The starting design is a 91-residue minibinder that sits against the chemotaxis protein CheW from Cyanophyceae, pairing one of its strands with a target strand and laying a helix alongside. All structures are computed, and each effect described reflects a prediction model's score for the interface rather than a measurement.

Target sequence: MASDPAAPADKSYQFLSFQLTPTLQALILTAELGEVLSLEASQIVPIFDQPKAVMGICNHRGEVLWIVDLAALLGLETLFAQNCRQHLSVMVIHRMQSHVGMAVQQVGQLIFCAASKIQPLPLSAIDLTPKLAFCLKGLYQNSDQKTLLVLDGAKILDLLKAD

Starting binder: HPEPETTVTIRFRKDPDDPNVVTLTNEDTGLSMTATVDDDGRSPTFDEDEAEEVGLTPDEVRDIARFDYRIKVPNGELEATIVRDGAEADQ

This is the structural model for those sequences.
Amino acid sequence: MASDPAAPADKSYQFLSFQLTPTLQALILTAELGEVLSLEASQIVPIFDQPKAVMGICNHRGEVLWIVDLAALLGLETLFAQNCRQHLSVMVIHRMQSHVGMAVQQVGQLIFCAASKIQPLPLSAIDLTPKLAFCLKGLYQNSDQKTLLVLDGAKILDLLKAD
Amino acid sequence: HPEPETTVTIRFRKDPDDPNVVTLTNEDTGLSMTATVDDDGRSPTFDEDEAEEVGLTPDEVRDIARFDYRIKVPNGELEATIVRDGAEADQ
């Protein structure tokens, strides 16, 4: 037993992958999500005098759900500039008594992996937008050598509150 | 020393006739199993021998089968990729 026989260090993560921009994929822990919805863009009612990342509101189960363009919030190209679609995927994050929907191009798949598969934030992370770097928890490289950005849902919510 | 990682890709699908039944299909082999989740979604039940045939551990089945209760996806179908260490840490 060359290694310490203490409890295994590996912790398992469950992520939902999604397309953040046409060239960037990201992961978010499913524990940070309440729901994933499919909405038509026409269901979002724009609200005057809001930050550019705020797309508007929709009716979700009889309550107001604020819809935020996640790419725009992170300082990336907006969903509209990415060739707007009729259908959006919305990842709903619950915070105490409120709900916020994060709109993205497309959700992908579940990824179950050991925590050790998440690489620490690299020095090159400073090449990203400041807001994306703030929300970046780490990196995941899949079997096809593609790098996915692991995002921190709590820090995404912190960006919204800084308004 | 690092070992090659392996992955298992499972298609997760809700039974169209019974919302408490989910089907897990190994995409490489085509083999399938079912799991039953209660209305609370907390205690999946399934045949552990069937899980072994599909190539899943019981913990992996529980993790995939429980996902349905927190995230609703279109058509009730989603792929799951399970990333495993390829290392046999035991000697």

In binder strand 4, Glu79, Thr81 and Val83 form backbone hydrogen bonds with target Leu110 and Phe112. Binder Asp63, Ile64, Ala80 and Ile82 surround that phenylalanine, while Phe67 and Ile71, in helix 2 and the following loop, cover a patch that includes target Thr30 and Val36. Each variant edits the binder and is compared with the reference, the best design up to that point.

T81V replaces a strand 4 threonine that hydrogen-bonds to target Gln109 and pairs through its backbone with target Leu110 and Phe112. The variant ranks higher and becomes the reference. Valine keeps the pairing and rests against Gln109, which now hydrogen-bonds to binder Glu79. Valine's similar shape and strong preference for strands probably suit this position.

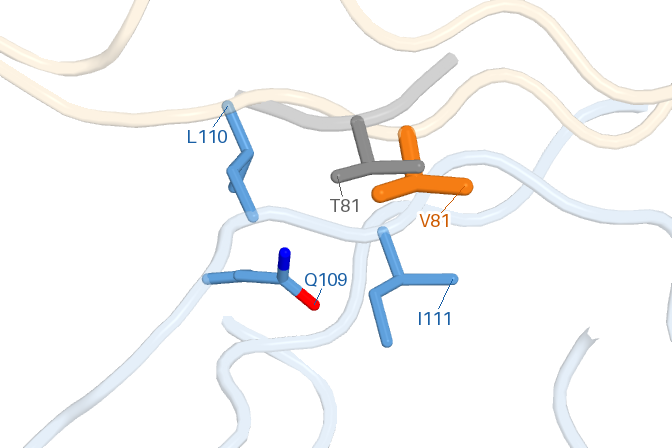
T81V beside target Gln109, Leu110 and Ile111, with the old side chain gray, the new one orange and target residues blue. These views use one predicted model apiece and draw its polar contacts as dashes; the discussion ignores those that don't recur across predictions.

I82N alters the next residue, an isoleucine lying against target Phe112. By the score it is far inferior. The model finds no reliable binding arrangement, possibly because the aromatic ring needs a closely fitting nonpolar partner, which the shorter, polar asparagine cannot supply.

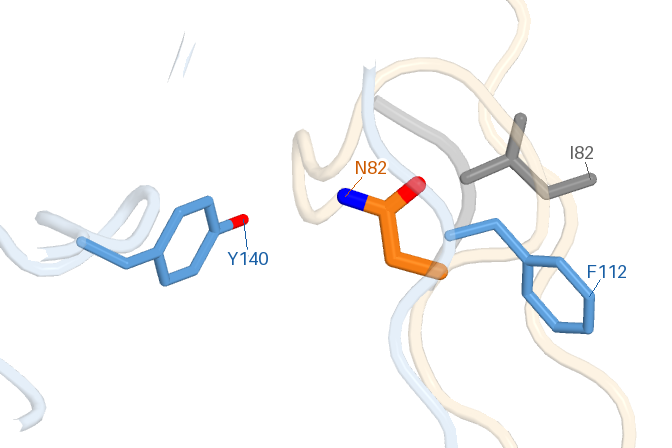
I82N with target Phe112 and Tyr140.

I71F+V73N+P74L remodels the loop after helix 2, where Ile71 touches target Thr30 and Val36, and Val73 and Pro74 have no consistent partners. The combination is predicted to stabilize the complex and is carried forward. Phe71 meets target Leu33, Glu35 and Val36, Asn73 reaches Leu37, and Leu74 lies on Val36. Binder Phe12 also gains contact with target Leu110. Broader coverage of this largely nonpolar patch may be responsible, although the comparison cannot apportion credit among the edits.

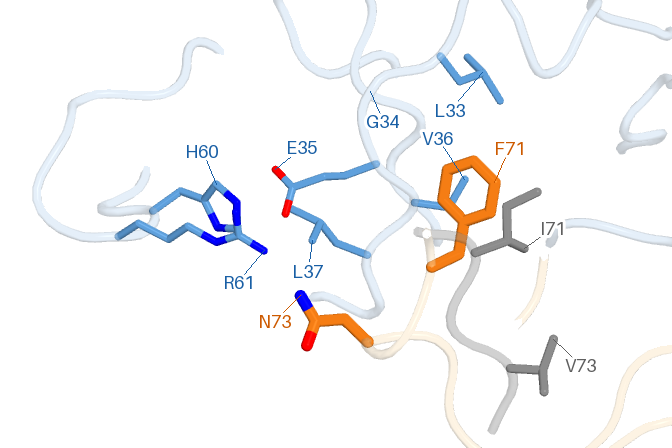
I71F and V73N near target Leu33 through Leu37, His60 and Arg61.

N73V restores the original valine in place of the asparagine touching target Leu37. It ranks far lower, and no dependable pose emerges. Asn73 therefore matters in the presence of Phe71 and Leu74, perhaps because asparagine accommodates turn conformations that a branched valine resists.

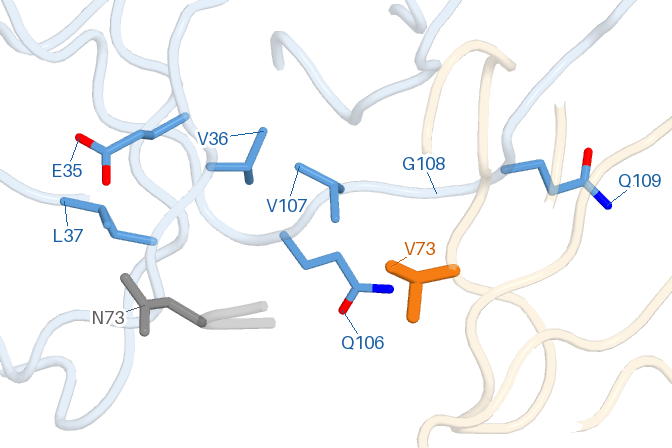
N73V laid onto the reference pose, with target Glu35 through Leu37 and Gln106 through Gln109.

A80V enlarges a strand 4 alanine that contacts target Leu110 in the reference. The edit is predicted to destabilize the complex. Valine reaches both Leu110 and Phe112, and binder Arg70, Leu74 and Leu78 gain contacts, but binder Phe12, Phe71 and Val81 lose theirs with target Leu110, Glu35 and Gln109, respectively. The added bulk appears to disturb an already close fit.

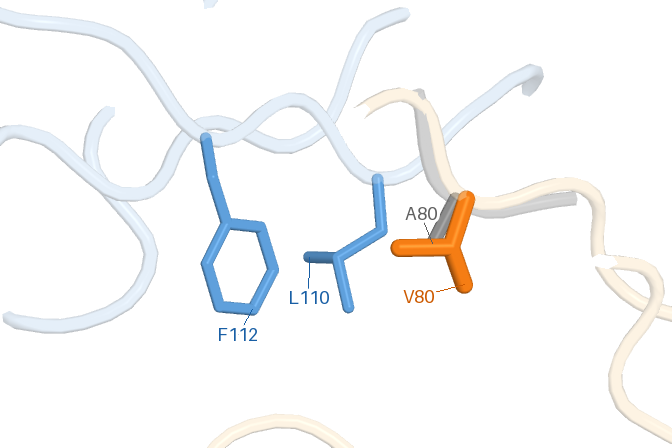
A80V with target Leu110 and Phe112.

D63S shortens a helix 2 aspartate that lies against target Phe112. This variant is markedly inferior by the score. Serine retains that contact and adds a backbone hydrogen bond with target Gln14, but the binder shifts, losing its contacts from Phe71, Asn73 and Val81 to target Glu35, Leu37 and Gln109. Aspartate's charge or shape may help position the helix.

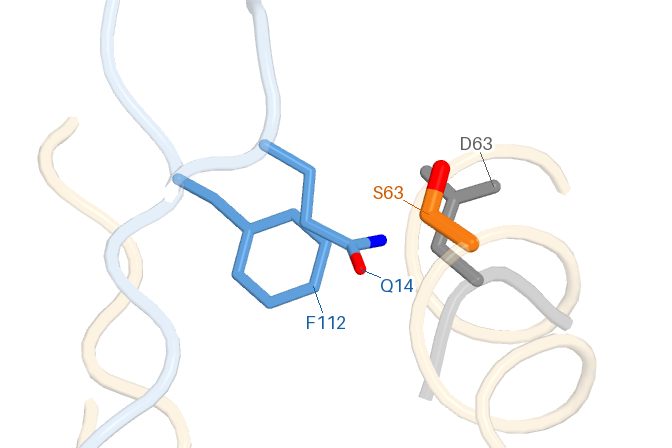
D63S with target Gln14 and Phe112.

E79S+I82M+V83I alters strand 4. Glu79 hydrogen-bonds to target Gln109 and pairs with Leu110, Ile82 touches target Phe112, and Val83 pairs with Phe112 while contacting Cys113. A large destabilization of the complex is predicted. The binder cannot be placed with confidence; a lost side-chain hydrogen bond or altered packing could each contribute, and the edits cannot be separated here.

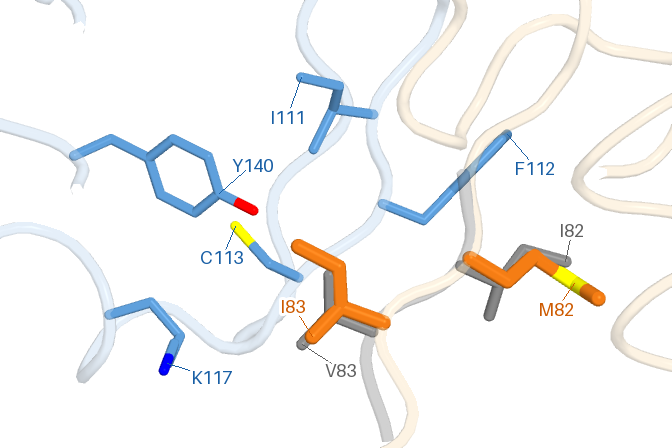
V83I and I82M laid onto the reference pose, with target Ile111, Phe112, Cys113, Lys117 and Tyr140.

D63H puts an imidazole ring in place of the aspartate beside target Phe112. The result ranks far below the reference. Like serine, histidine keeps the Phe112 contact and forms a backbone hydrogen bond with target Gln14. Binder Arg70 loses its bond to the backbone of target Leu33, and binder Phe71 leaves target Glu35. Since smaller and larger replacements both fare poorly, the carboxylate itself may matter, though no salt bridge with the target accounts for this.

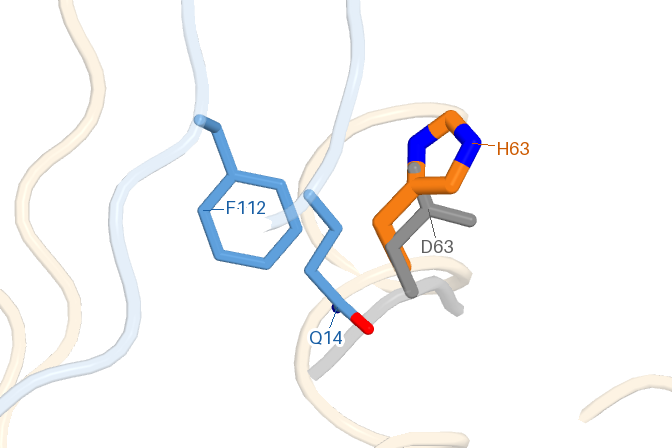
D63H with target Gln14 and Phe112.

F67H exchanges the helix 2 phenylalanine that rests on target Thr30 and Leu110. The score marks it as greatly inferior. Histidine keeps those neighbors, touches target Phe112 and hydrogen-bonds to target Gln14. The pose moves, and despite gains elsewhere, including a salt bridge from binder Asp85 to target Lys117, binder Phe71 and Ala80 separate from target Glu35 and Leu110. A polar ring is probably a poor filler for this hydrophobic site, however many neighbors it reaches.

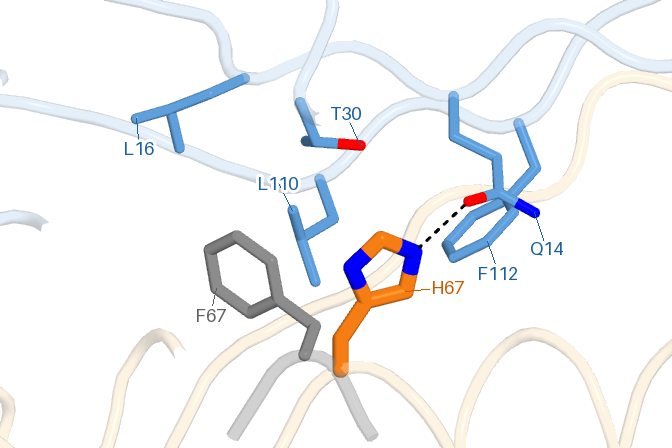
F67H among target Gln14, Leu16, Thr30, Leu110 and Phe112.

R70K substitutes a helix 2 arginine that, in the reference, hydrogen-bonds to the backbone of target Thr30 and Leu33. It proves superior by the score and is adopted as the reference. Lysine preserves both bonds, and its own backbone now pairs with target Val36. The compact amine may satisfy the target's carbonyls while letting the main chains approach more closely.

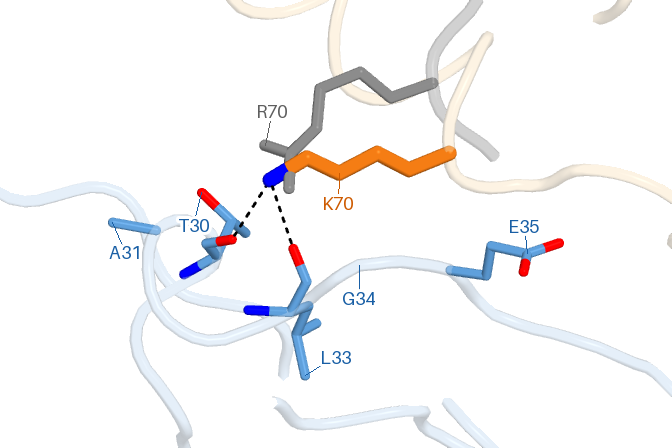
R70K with target Thr30, Ala31, Leu33, Gly34 and Glu35.

I82V removes a single carbon from the isoleucine against target Phe112. The complex is predicted to be strongly destabilized, and its arrangement becomes uncertain. Because valine is also nonpolar and favors strands, this result and I82N together suggest that the site needs isoleucine's full reach as well as its hydrophobicity.

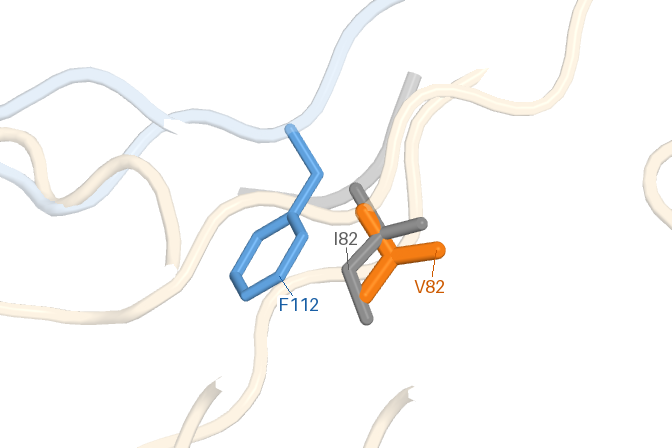
I82V laid onto the reference pose, with target Phe112.

L78M changes a strand 4 leucine that only grazes target Leu16 and Gly108. The variant ranks about level with the reference, which is retained. Methionine settles against target Gln109 instead, apparently trading one marginal contact for another.

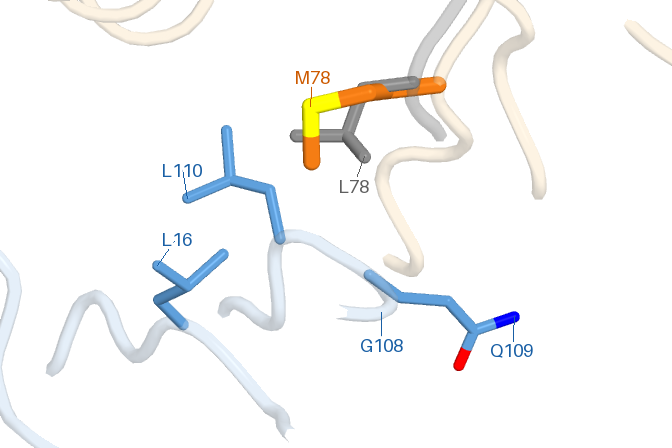
L78M with target Leu16, Gly108, Gln109 and Leu110.

E79M replaces the glutamate that hydrogen-bonds to target Gln109 and pairs through its backbone with target Leu110. Its rank falls sharply, and the prediction offers no trustworthy pose. Methionine has similar length but lacks the carboxylate, so the loss of the polar link to Gln109 is a plausible cause.

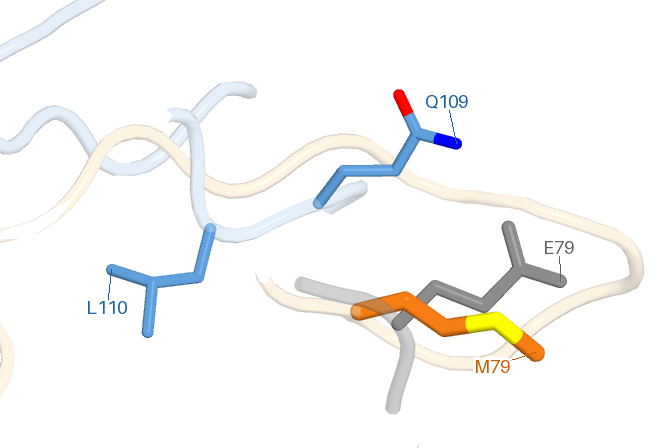
E79M laid onto the reference pose, with target Gln109 and Leu110.

A89L enlarges an alanine in the binder's C-terminal tail that has no persistent contact with the target. The variant is inferior by the score. Leucine finds no steady partner either, so the contacts leave this result unexplained.

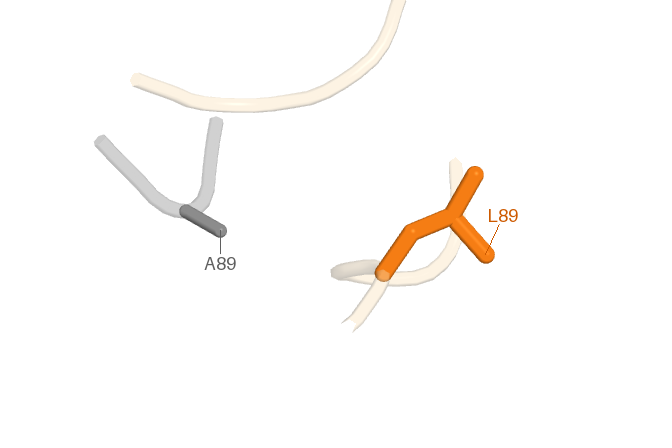
A89L with the old binder laid onto the new pose and no target residue close enough to be drawn.

E60D+F71M+E79Q spans helix 2, the loop and strand 4. Glu60 has no regular target partner, Phe71 lies on target Val36 and Val107, and Glu79 bonds to target Gln109 and Leu110. The combination ranks much lower and yields no convincing pose. Loss of the aromatic ring or of the charge at position 79 may contribute. Every variant that replaces Glu79 fares poorly, but the individual effects here remain unresolved.

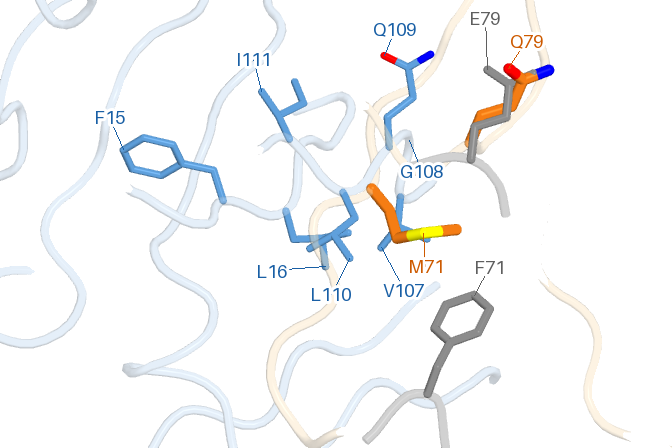
F71M and E79Q laid onto the reference pose, with target Phe15, Leu16 and Val107 through Ile111.

The best design overall carries R70K+I71F+V73N+P74L+T81V. It ranks far above the starting design, and its interface is predicted with confidence.

Final binder: HPEPETTVTIRFRKDPDDPNVVTLTNEDTGLSMTATVDDDGRSPTFDEDEAEEVGLTPDEVRDIARFDYKFKNLNGELEAVIVRDGAEADQ

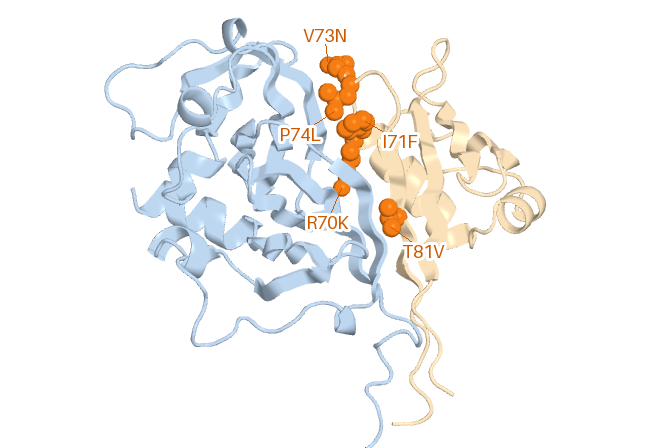
The whole final complex, with the target pale blue, the binder pale orange and side chains that differ from the start as orange spheres.

The predictions favor a binder that pairs its backbone with target Leu110 and Phe112 and fits closely around their side chains. In the binder's strand, this means glutamate at 79 to bond with target Gln109, a small alanine at 80, valine at 81 and a full-length isoleucine at 82, while position 78 accepts leucine or methionine. In the helix, the preferences are aspartate at 63 beside target Phe112, a nonpolar aromatic ring at 67 over target Thr30 and Leu110, and lysine at 70 to engage the target backbone. The loop does best with Phe71 and Leu74 covering target Val36, a pair tested only in combination, and with Asn73, which may act through loop shape since it keeps no steady target contact in the final model.

The changes the predictions disfavor are added bulk at binder position 80, shorter side chains at 82, a polar ring at 67, valine at 73 in the remodeled loop, leucine at 89, and replacement of the acidic residues at 63 and 79. A new hydrogen bond to target Gln14 or a larger set of neighbors brings no predicted benefit when the surrounding fit is disturbed.